# Mutating a minibinder against a TonB C-terminal domain-containing protein

The target was a TonB C-terminal domain-containing protein from Lentisphaerota, and the sequence used may be just one domain of it. The binding site lay mostly on β-strands, with a few loop residues alongside. The binder was a 90-residue miniprotein.

Target sequence: MKKYIITFAFLLALSLQAETYKEFLARFIPNKEIALPRAKNPKIRLEKIENEKIENITVIFYKRDGSIEQEITATKATISDLGNGKAELLLFDALIVATDEKGQNRKTTANQMSFKYEYQPVIIH

Starting binder: KKVFKWITNVDEMEAQFNGIIVEVEGKKVTVTLDKPIIYENKEVDEVVVDLDDLSEDNPTKAAEFKNGSTVVVTLGSDGRSYLRINEKEQ

Predicted structure:
Amino acid sequence: MKKYIITFAFLLALSLQAETYKEFLARFIPNKEIALPRAKNPKIRLEKIENEKIENITVIFYKRDGSIEQEITATKATISDLGNGKAELLLFDALIVATDEKGQNRKTTANQMSFKYEYQPVIIH
Amino acid sequence: KKVFKWITNVDEMEAQFNGIIVEVEGKKVTVTLDKPIIYENKEVDEVVVDLDDLSEDNPTKAAEFKNGSTVVVTLGSDGRSYLRINEKEQ
């Protein structure tokens, strides 16, 4: 008897469910590692969130071997809905610590740093 | 002075820097930052933007850049960059 490709495709489709902005925002739980669906990076931690305003956030990008590639920190950040299934995480006065290709740490600061995420990735137009 | 560029391979990430143009020399625009930043472990109060590195959809045309303009420098993780005059009229 042939294998049922339908069962595999059904399970895969369940893992790709889109979410609303409200459901996306609910993922931002204080003092817990926050991972975004369908993404290996970044991992996020924050101390407080109230009305889309965040205090003391850390955003970490990992290399394939599990070591840290880049760590971004800020005392103030916001999350907002951009529409069309996209959200923005905006960090203010961010400190970026990155490891270059030679393994050396580089520190950079920025007035603002923006991260965008498609919480509804099937929206096109 | 060295052209300031963002060195990362992470998509959908942007950094912004506020400043004022203090020199335009050919294709290079020198921006004094509103406050000093750390860039690659070094405190920097100026950045040089190469107009040839700006994205084609940059909102401000090259002829508009002049000394004294308040600007925002945007660096994207995908290698795109922007330099725009800060719009301030209400």
């Amino acid at each position: 008897m042939k294998k049922y490709i339908i069962t595999f495709a059904f399970l895969l489709a369940l893992s790709l469910q889109a979410e609303t902005y409200k459901e996306f925002l609910a993922r931002f739980i204080p003092n817990k590692e926050i991972a975004l669906p369908r993404a290996k990076n970044p991992k996020i931690r924050l101390e407080k969130i109230e009305n889309e305003k965040i205090e003391n956030i850390t955003v970490i990008f990992y290399k394939r071997d599990g070591s840290i590639e880049q760590e971004i920190t800020a005392t103030k950040a916001t999350i907002s809905d951009l529409g069309n299934g996209k959200a923005e995480l905006l960090l203010f006065d961010a400190l970026i610590v990155a490891t270059d290709e030679k393994g050396q740490n580089r520190k950079t600061t920025a007035n603002q740093m923006s991260f965008k995420y498609e919480y509804q990735p099937v929206i096109i137009h | 002075k060295k052209v300031f560029k963002w060195i990362t391979n992470v998509d959908e990430m942007e950094a912004q820097f506020n400043g004022i143009i203090v020199e335009v020399e050919g294709k290079k625009v020198t921006v004094t930052l509103d406050k000093p930043i750390i860039y690659e472990n070094k405190e920097v109060d100026e950045v040089v933007v190469d107009l040839d590195d700006l994205s084609e959809d940059n909102p401000t045309k090259a002829a508009e850049f002049k000394n004294g303009s308040t600007v925002v420098v945007t660096l994207g993780s995908d290698g795109r960059s922007y330099l725009r005059i800060n719009e301030k009229e209400q």

All structures and effects on binding described here were computed, not measured.

In the starting model, binder residues 12–18 and 38–41 ran along target residues 105–116, largely through backbone hydrogen bonds. Binder M13 rested against target F61, M113 and F115, while binder K35 and E40 formed salt bridges with target D93 and R106, respectively. Each mutant was made from, and compared with, the best design so far, called the template. Mutations always refer to the binder.

## 1. E12K

E12K left predicted binding about the same. The glutamate, in a loop just before the binder's first strand, had shared a backbone hydrogen bond with target K116. Lysine only grazed target S114, F115 and K116, so neither the charge reversal nor the looser contact seemed to matter much.

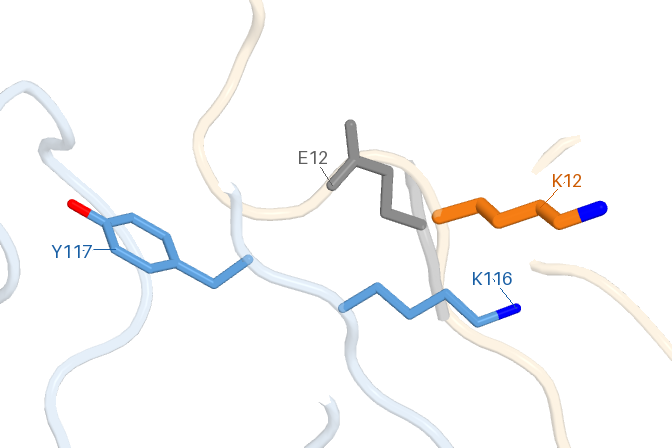
E12K near target K116 and Y117, with the old side chain in gray, the new one in orange and target residues in blue. Each close-up shows one of several predicted models, with close polar atoms joined by dashes; the text goes by what most predictions agree on, which may be fewer bonds.

## 2. A15K

Computed binding barely moved with A15K. This first-strand alanine had only brushed target A110, Q112 and M113. The longer lysine reached target I96, the pose shifted, and binder E12 and Y39 settled against target K116 and T108, respectively. The extra contacts brought no net benefit.

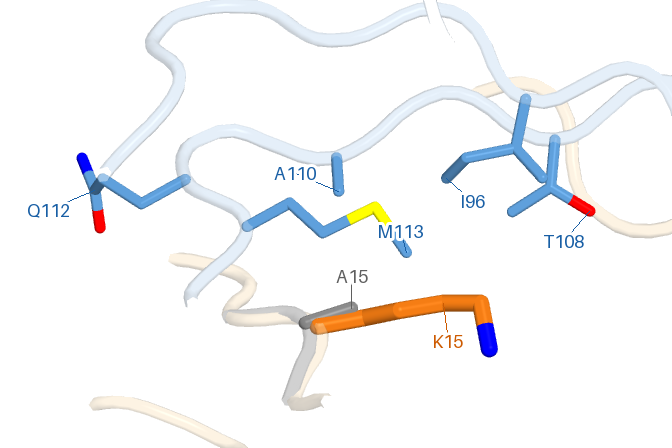
A15K with target I96, T108, A110, Q112 and M113.

## 3. I7Y

The I7Y mutant was predicted to bind about as well as the template. The loop isoleucine had no steady contact with the target, and even the larger tyrosine only skimmed target R106.

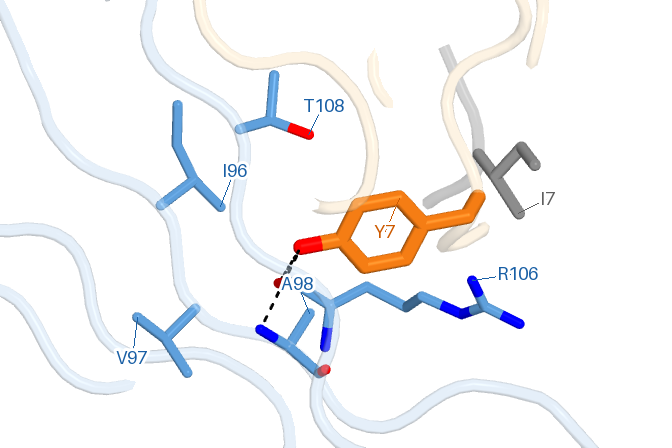
I7Y with target I96, V97, A98, R106 and T108.

## 4. A15G

A15G was expected to hurt binding. Glycine made the same faint contacts as alanine with target A110, Q112 and M113, and binder N18 even gained a hydrogen bond to target N111, so the contacts did not explain the loss. Glycine's flexibility may have destabilized the strand, which would fit lysine being tolerated here.

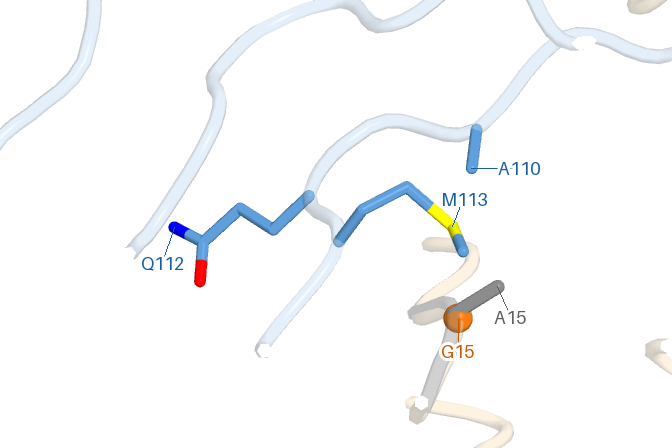
A15G with target A110, Q112 and M113.

## 5. K35I

The K35I mutant was a poorer predicted binder. Isoleucine could not keep the loop lysine's salt bridge with target D93, and lay against target T108 in a shifted pose. Binder I38 lost its packing on target K107 and its backbone pairing with target T109. New contacts from binder E12, N18 and I37 did not compensate, suggesting that the salt bridge had helped hold the strands in position.

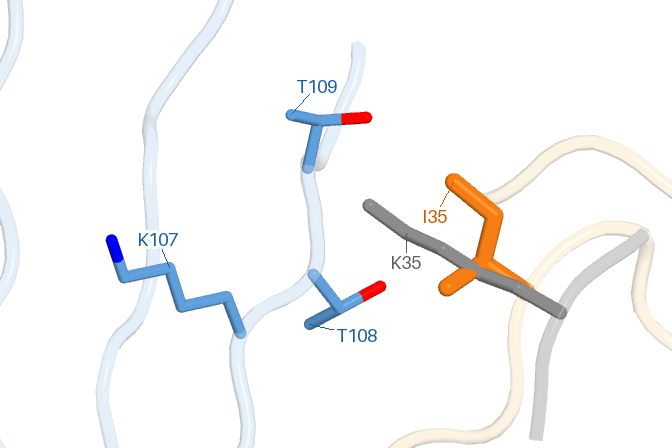
K35I with target K107, T108 and T109, the old binder overlaid on the new pose.

## 6. M13Y

M13Y made little difference to computed binding. The first-strand methionine had sat against target F61, M113 and F115. Tyrosine kept both phenylalanine contacts but lost target M113, so this hydrophobic patch apparently accepted an aromatic ring without rewarding it.

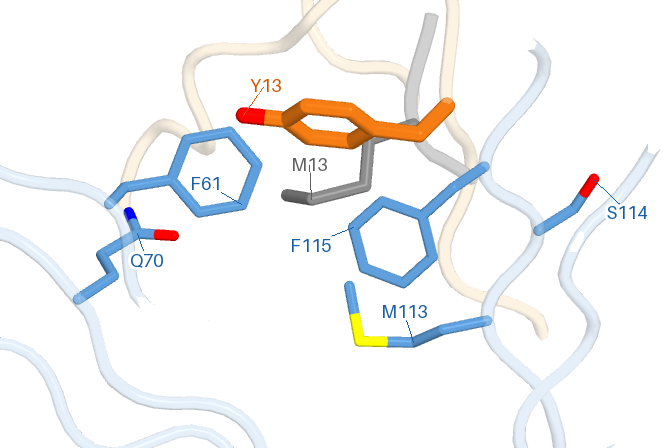
M13Y with target F61, Q70, M113, S114 and F115.

## 7. N18Q

With N18Q, predicted binding held steady. Lengthening this first-strand amide preserved the hydrogen bond from its backbone to target N111 but removed its packing against that residue. The packing seemed dispensable.

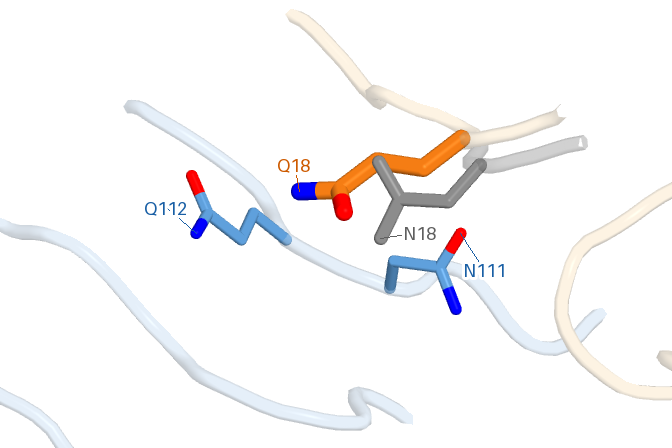
N18Q with target N111 and Q112.

## 8. Q16E

Q16E was expected neither to help nor to hurt. Glutamate retained the first strand's backbone pairing with target N111 and Q112 and added a hydrogen bond to the latter, while binder E12 came to rest on target K116. An exposed hydrogen bond competes with water, which may be why this one added so little.

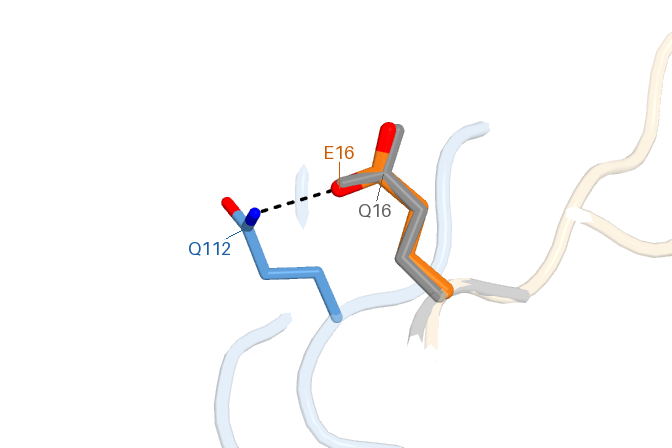
Q16E beside target Q112.

## 9. E14P

Computed binding stayed roughly level with E14P. Proline has no backbone NH, and this first-strand position lost its pairing with target S114, as did binder E12 with target K116. New packing of binder E12 on target F115 and binder M13 on target L91 may have offset those losses. The template remained the starting design.

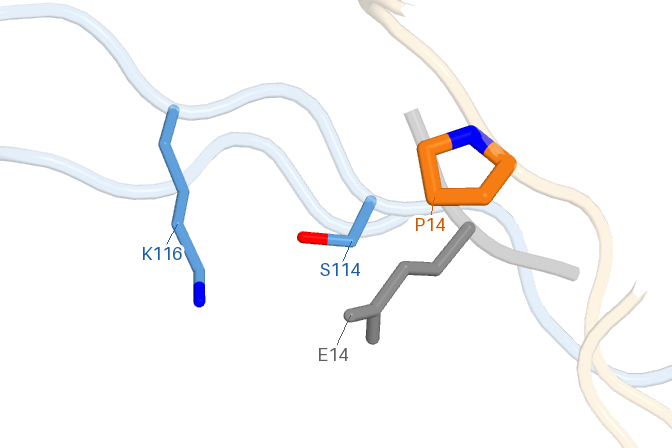
E14P with target S114 and K116.

## 10. Q16H

The Q16H mutant was predicted to bind more tightly and became the template. Histidine kept the backbone bonds to target N111 and Q112 and also packed against target Q112, which glutamine had not done. Since glutamate's extra hydrogen bond had brought no gain, covering this target side chain appeared more useful than hydrogen bonding to it.

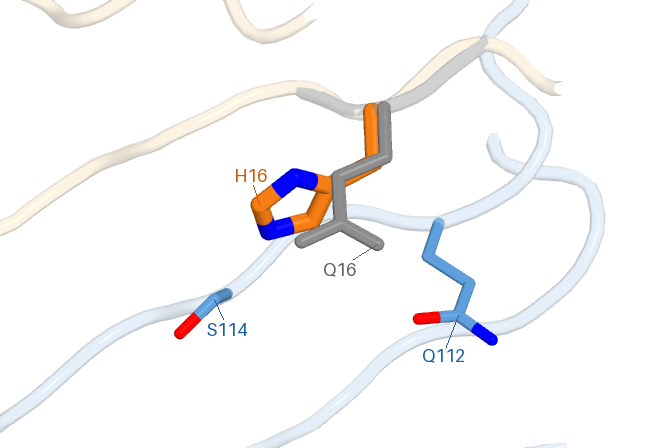
Q16H with target Q112 and S114.

## 11. N41D

N41D had no clear effect on predicted binding. The loop asparagine had hydrogen bonded to the backbone of target N105 and K107 and leaned on target R106. Aspartate lost the bond to target N105 and kept the rest. Its negative charge gave no evident advantage despite the basic neighbors.

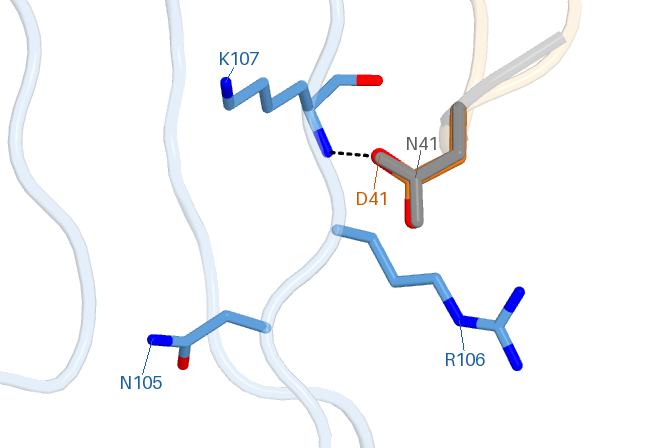
N41D with target N105, R106 and K107.

## 12. M13N

The M13N mutant was a comparable predicted binder to the template. The smaller, polar asparagine still lay against target M113 and F115 but no longer reached target F61, and binder E12 lost its backbone bond to target K116. Those losses did not account for the flat result. As with tyrosine, the position was more forgiving than its hydrophobic surroundings suggested.

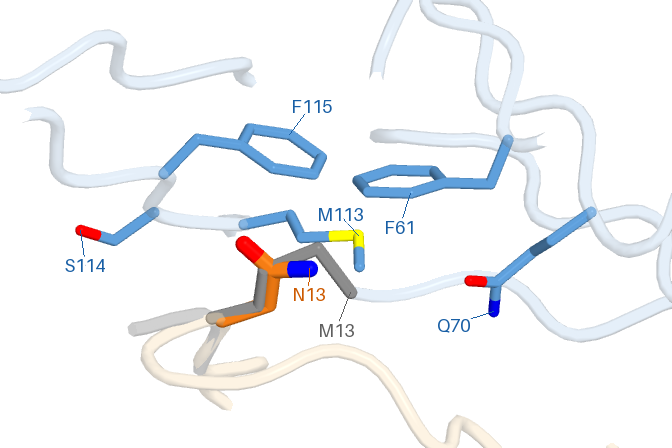
M13N with target F61, Q70, M113, S114 and F115.

## 13. T8S/N18L/K35I

Computed binding went down with T8S/N18L/K35I. Serine at loop position 8 only grazed target Q70, as threonine had, and leucine at 18 kept asparagine's contacts with target N111. The clear change was at 35, where isoleucine again gave up the salt bridge with target D93. K35I alone had lowered predicted binding earlier, making it the likeliest cause, although the other mutations could have contributed.

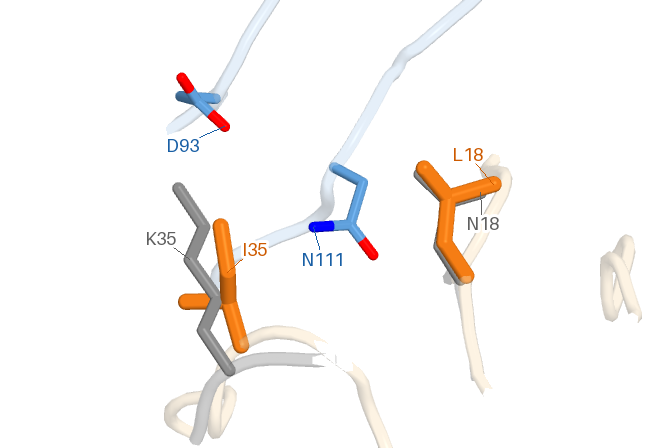
N18L and K35I with target D93 and N111.

## 14. I38M

Predicted binding was essentially unchanged by I38M. In the binder's third strand, methionine traded isoleucine's packing on target K107 and T109 for packing on target T108. The backbone hydrogen bonds to target T109 survived, and probably mattered more than the exact shape of the side chain.

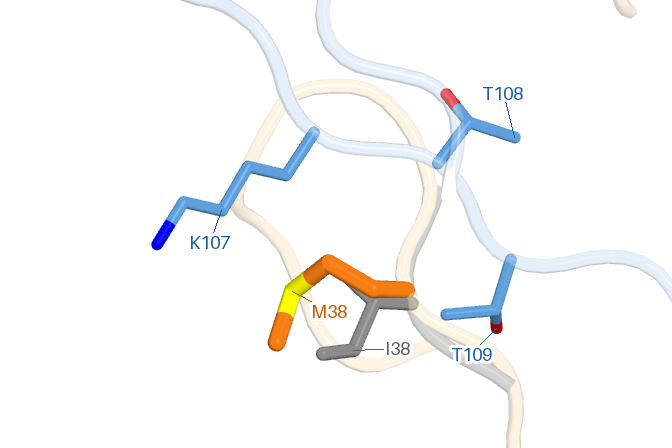
I38M with target K107, T108 and T109.

## 15. E12Q

E12Q was expected to help, and it joined Q16H in the template. In the previous template, the glutamate had packed on target K116. Glutamine packed on target F115 instead and kept the backbone bond to target K116. A neutral amide may sit more comfortably beside an aromatic ring than a charged group does, which would also fit the lack of gain from lysine.

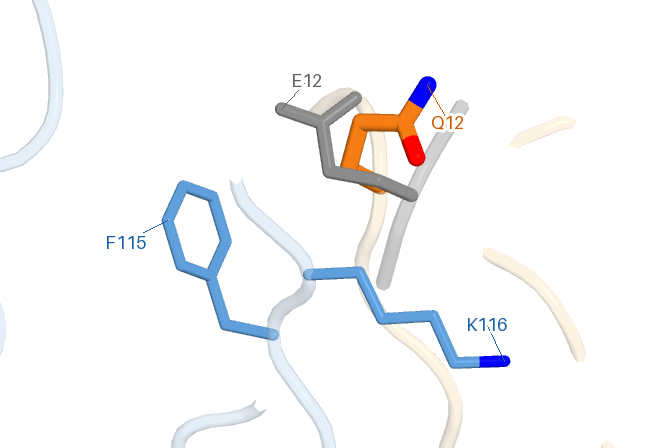
E12Q with target F115 and K116.

## 16. Q12N/H16I/Y39F

The Q12N/H16I/Y39F mutant was predicted to bind better, and all three mutations were carried forward. Asparagine at 12 kept glutamine's contacts and added both packing on target K116 and a hydrogen bond to its backbone. Isoleucine at 16, a β-branched residue well suited to strands, preserved the backbone pairing and the packing on target Q112.

In the third strand, phenylalanine at 39 settled against target T108, where tyrosine had made only glancing contact. Binder N18 also exchanged its packing on target N111 for a hydrogen bond. None of the mutations was tested alone, so the gain could not be assigned to any one of them.

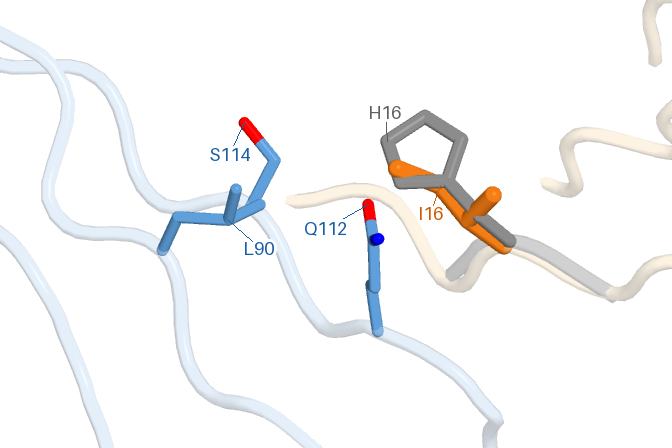
H16I with target L90, Q112 and S114.

## 17. V10D

The V10D mutant was predicted to bind more weakly. The loop valine had packed on target F61 in the template, and aspartate stayed against that ring, while binder N12 lost its added hydrogen bond to the backbone of target K116. Pressing a carboxylate against a nonpolar surface probably carried a desolvation cost and may have disturbed the loop.

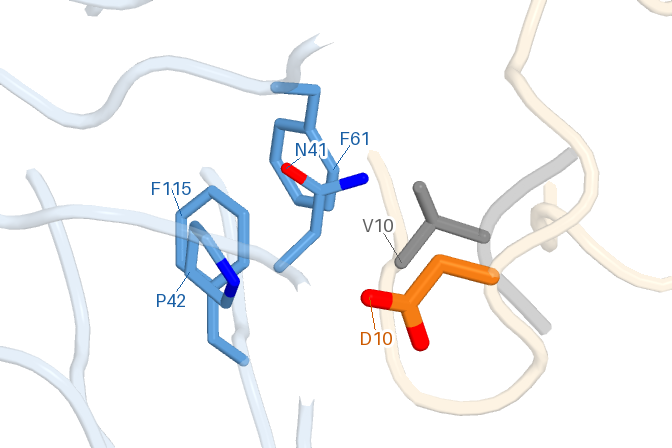
V10D with target N41, P42, F61 and F115.

## 18. N12H/I16M/I37D

Computed binding fell sharply with N12H/I16M/I37D. Histidine at 12 kept only the backbone pairing with target K116, while methionine at 16 retained isoleucine's contacts. Aspartate at 37, in the third strand, lost isoleucine's faint touch on target T109.

The pose shifted, and binder I38 lost its packing on target K107 and its backbone pairing with target T109, as it had with K35I alone. New packing by binder N18 and K35 did not make up for this. Aspartate is a poor strand former and may have unsettled the third strand, but the mutations were not separated.

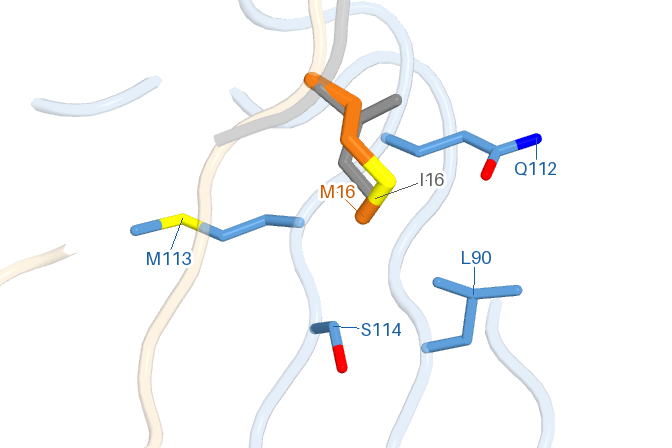
I16M with target L90, Q112, M113 and S114.

## The best design and what this target wanted

The best design was mutant 16, which differed from the start by E12N/Q16I/Y39F. It was a far better predicted binder than the starting design, with a confidently modelled interface.

Final binder: KKVFKWITNVDNMEAIFNGIIVEVEGKKVTVTLDKPIIFENKEVDEVVVDLDDLSEDNPTKAAEFKNGSTVVVTLGSDGRSYLRINEKEQ

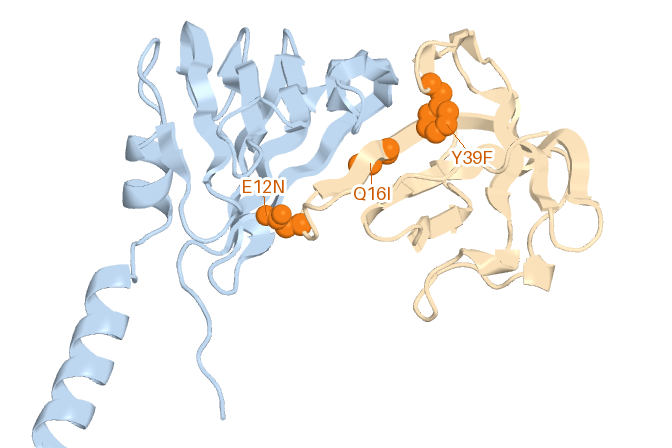
The final complex, with the target in pale blue, the binder in pale orange and the side chains that differ from the start as orange spheres.

The predictions favored a binder that paired its backbone along the target's strand: binder positions 12, 14, 16 and 18 with target N111–K116, and 38, 40 and 41 with target K107–T109. On that framework, they favored a neutral amide at 12 beside target F115 and K116, and a side chain at 16 that covered target Q112, such as histidine or isoleucine. Phenylalanine at 39 against target T108 belonged to the best combination, though its own contribution was unknown.

They also favored keeping lysine at 35 opposite target D93 and nonpolar valine at 10 against target F61. Binder M13 filled the patch around target F61, M113 and F115 but tolerated substitution, as did positions 18, 38 and 41. The salt bridge between binder E40 and target R106 was never tested.

The changes to avoid, by these predictions, were glycine at 15, aspartate at 10, loss of the lysine at 35 and the N12H/I16M/I37D combination, along with shifts that broke the backbone pairing between binder 38 and target T109.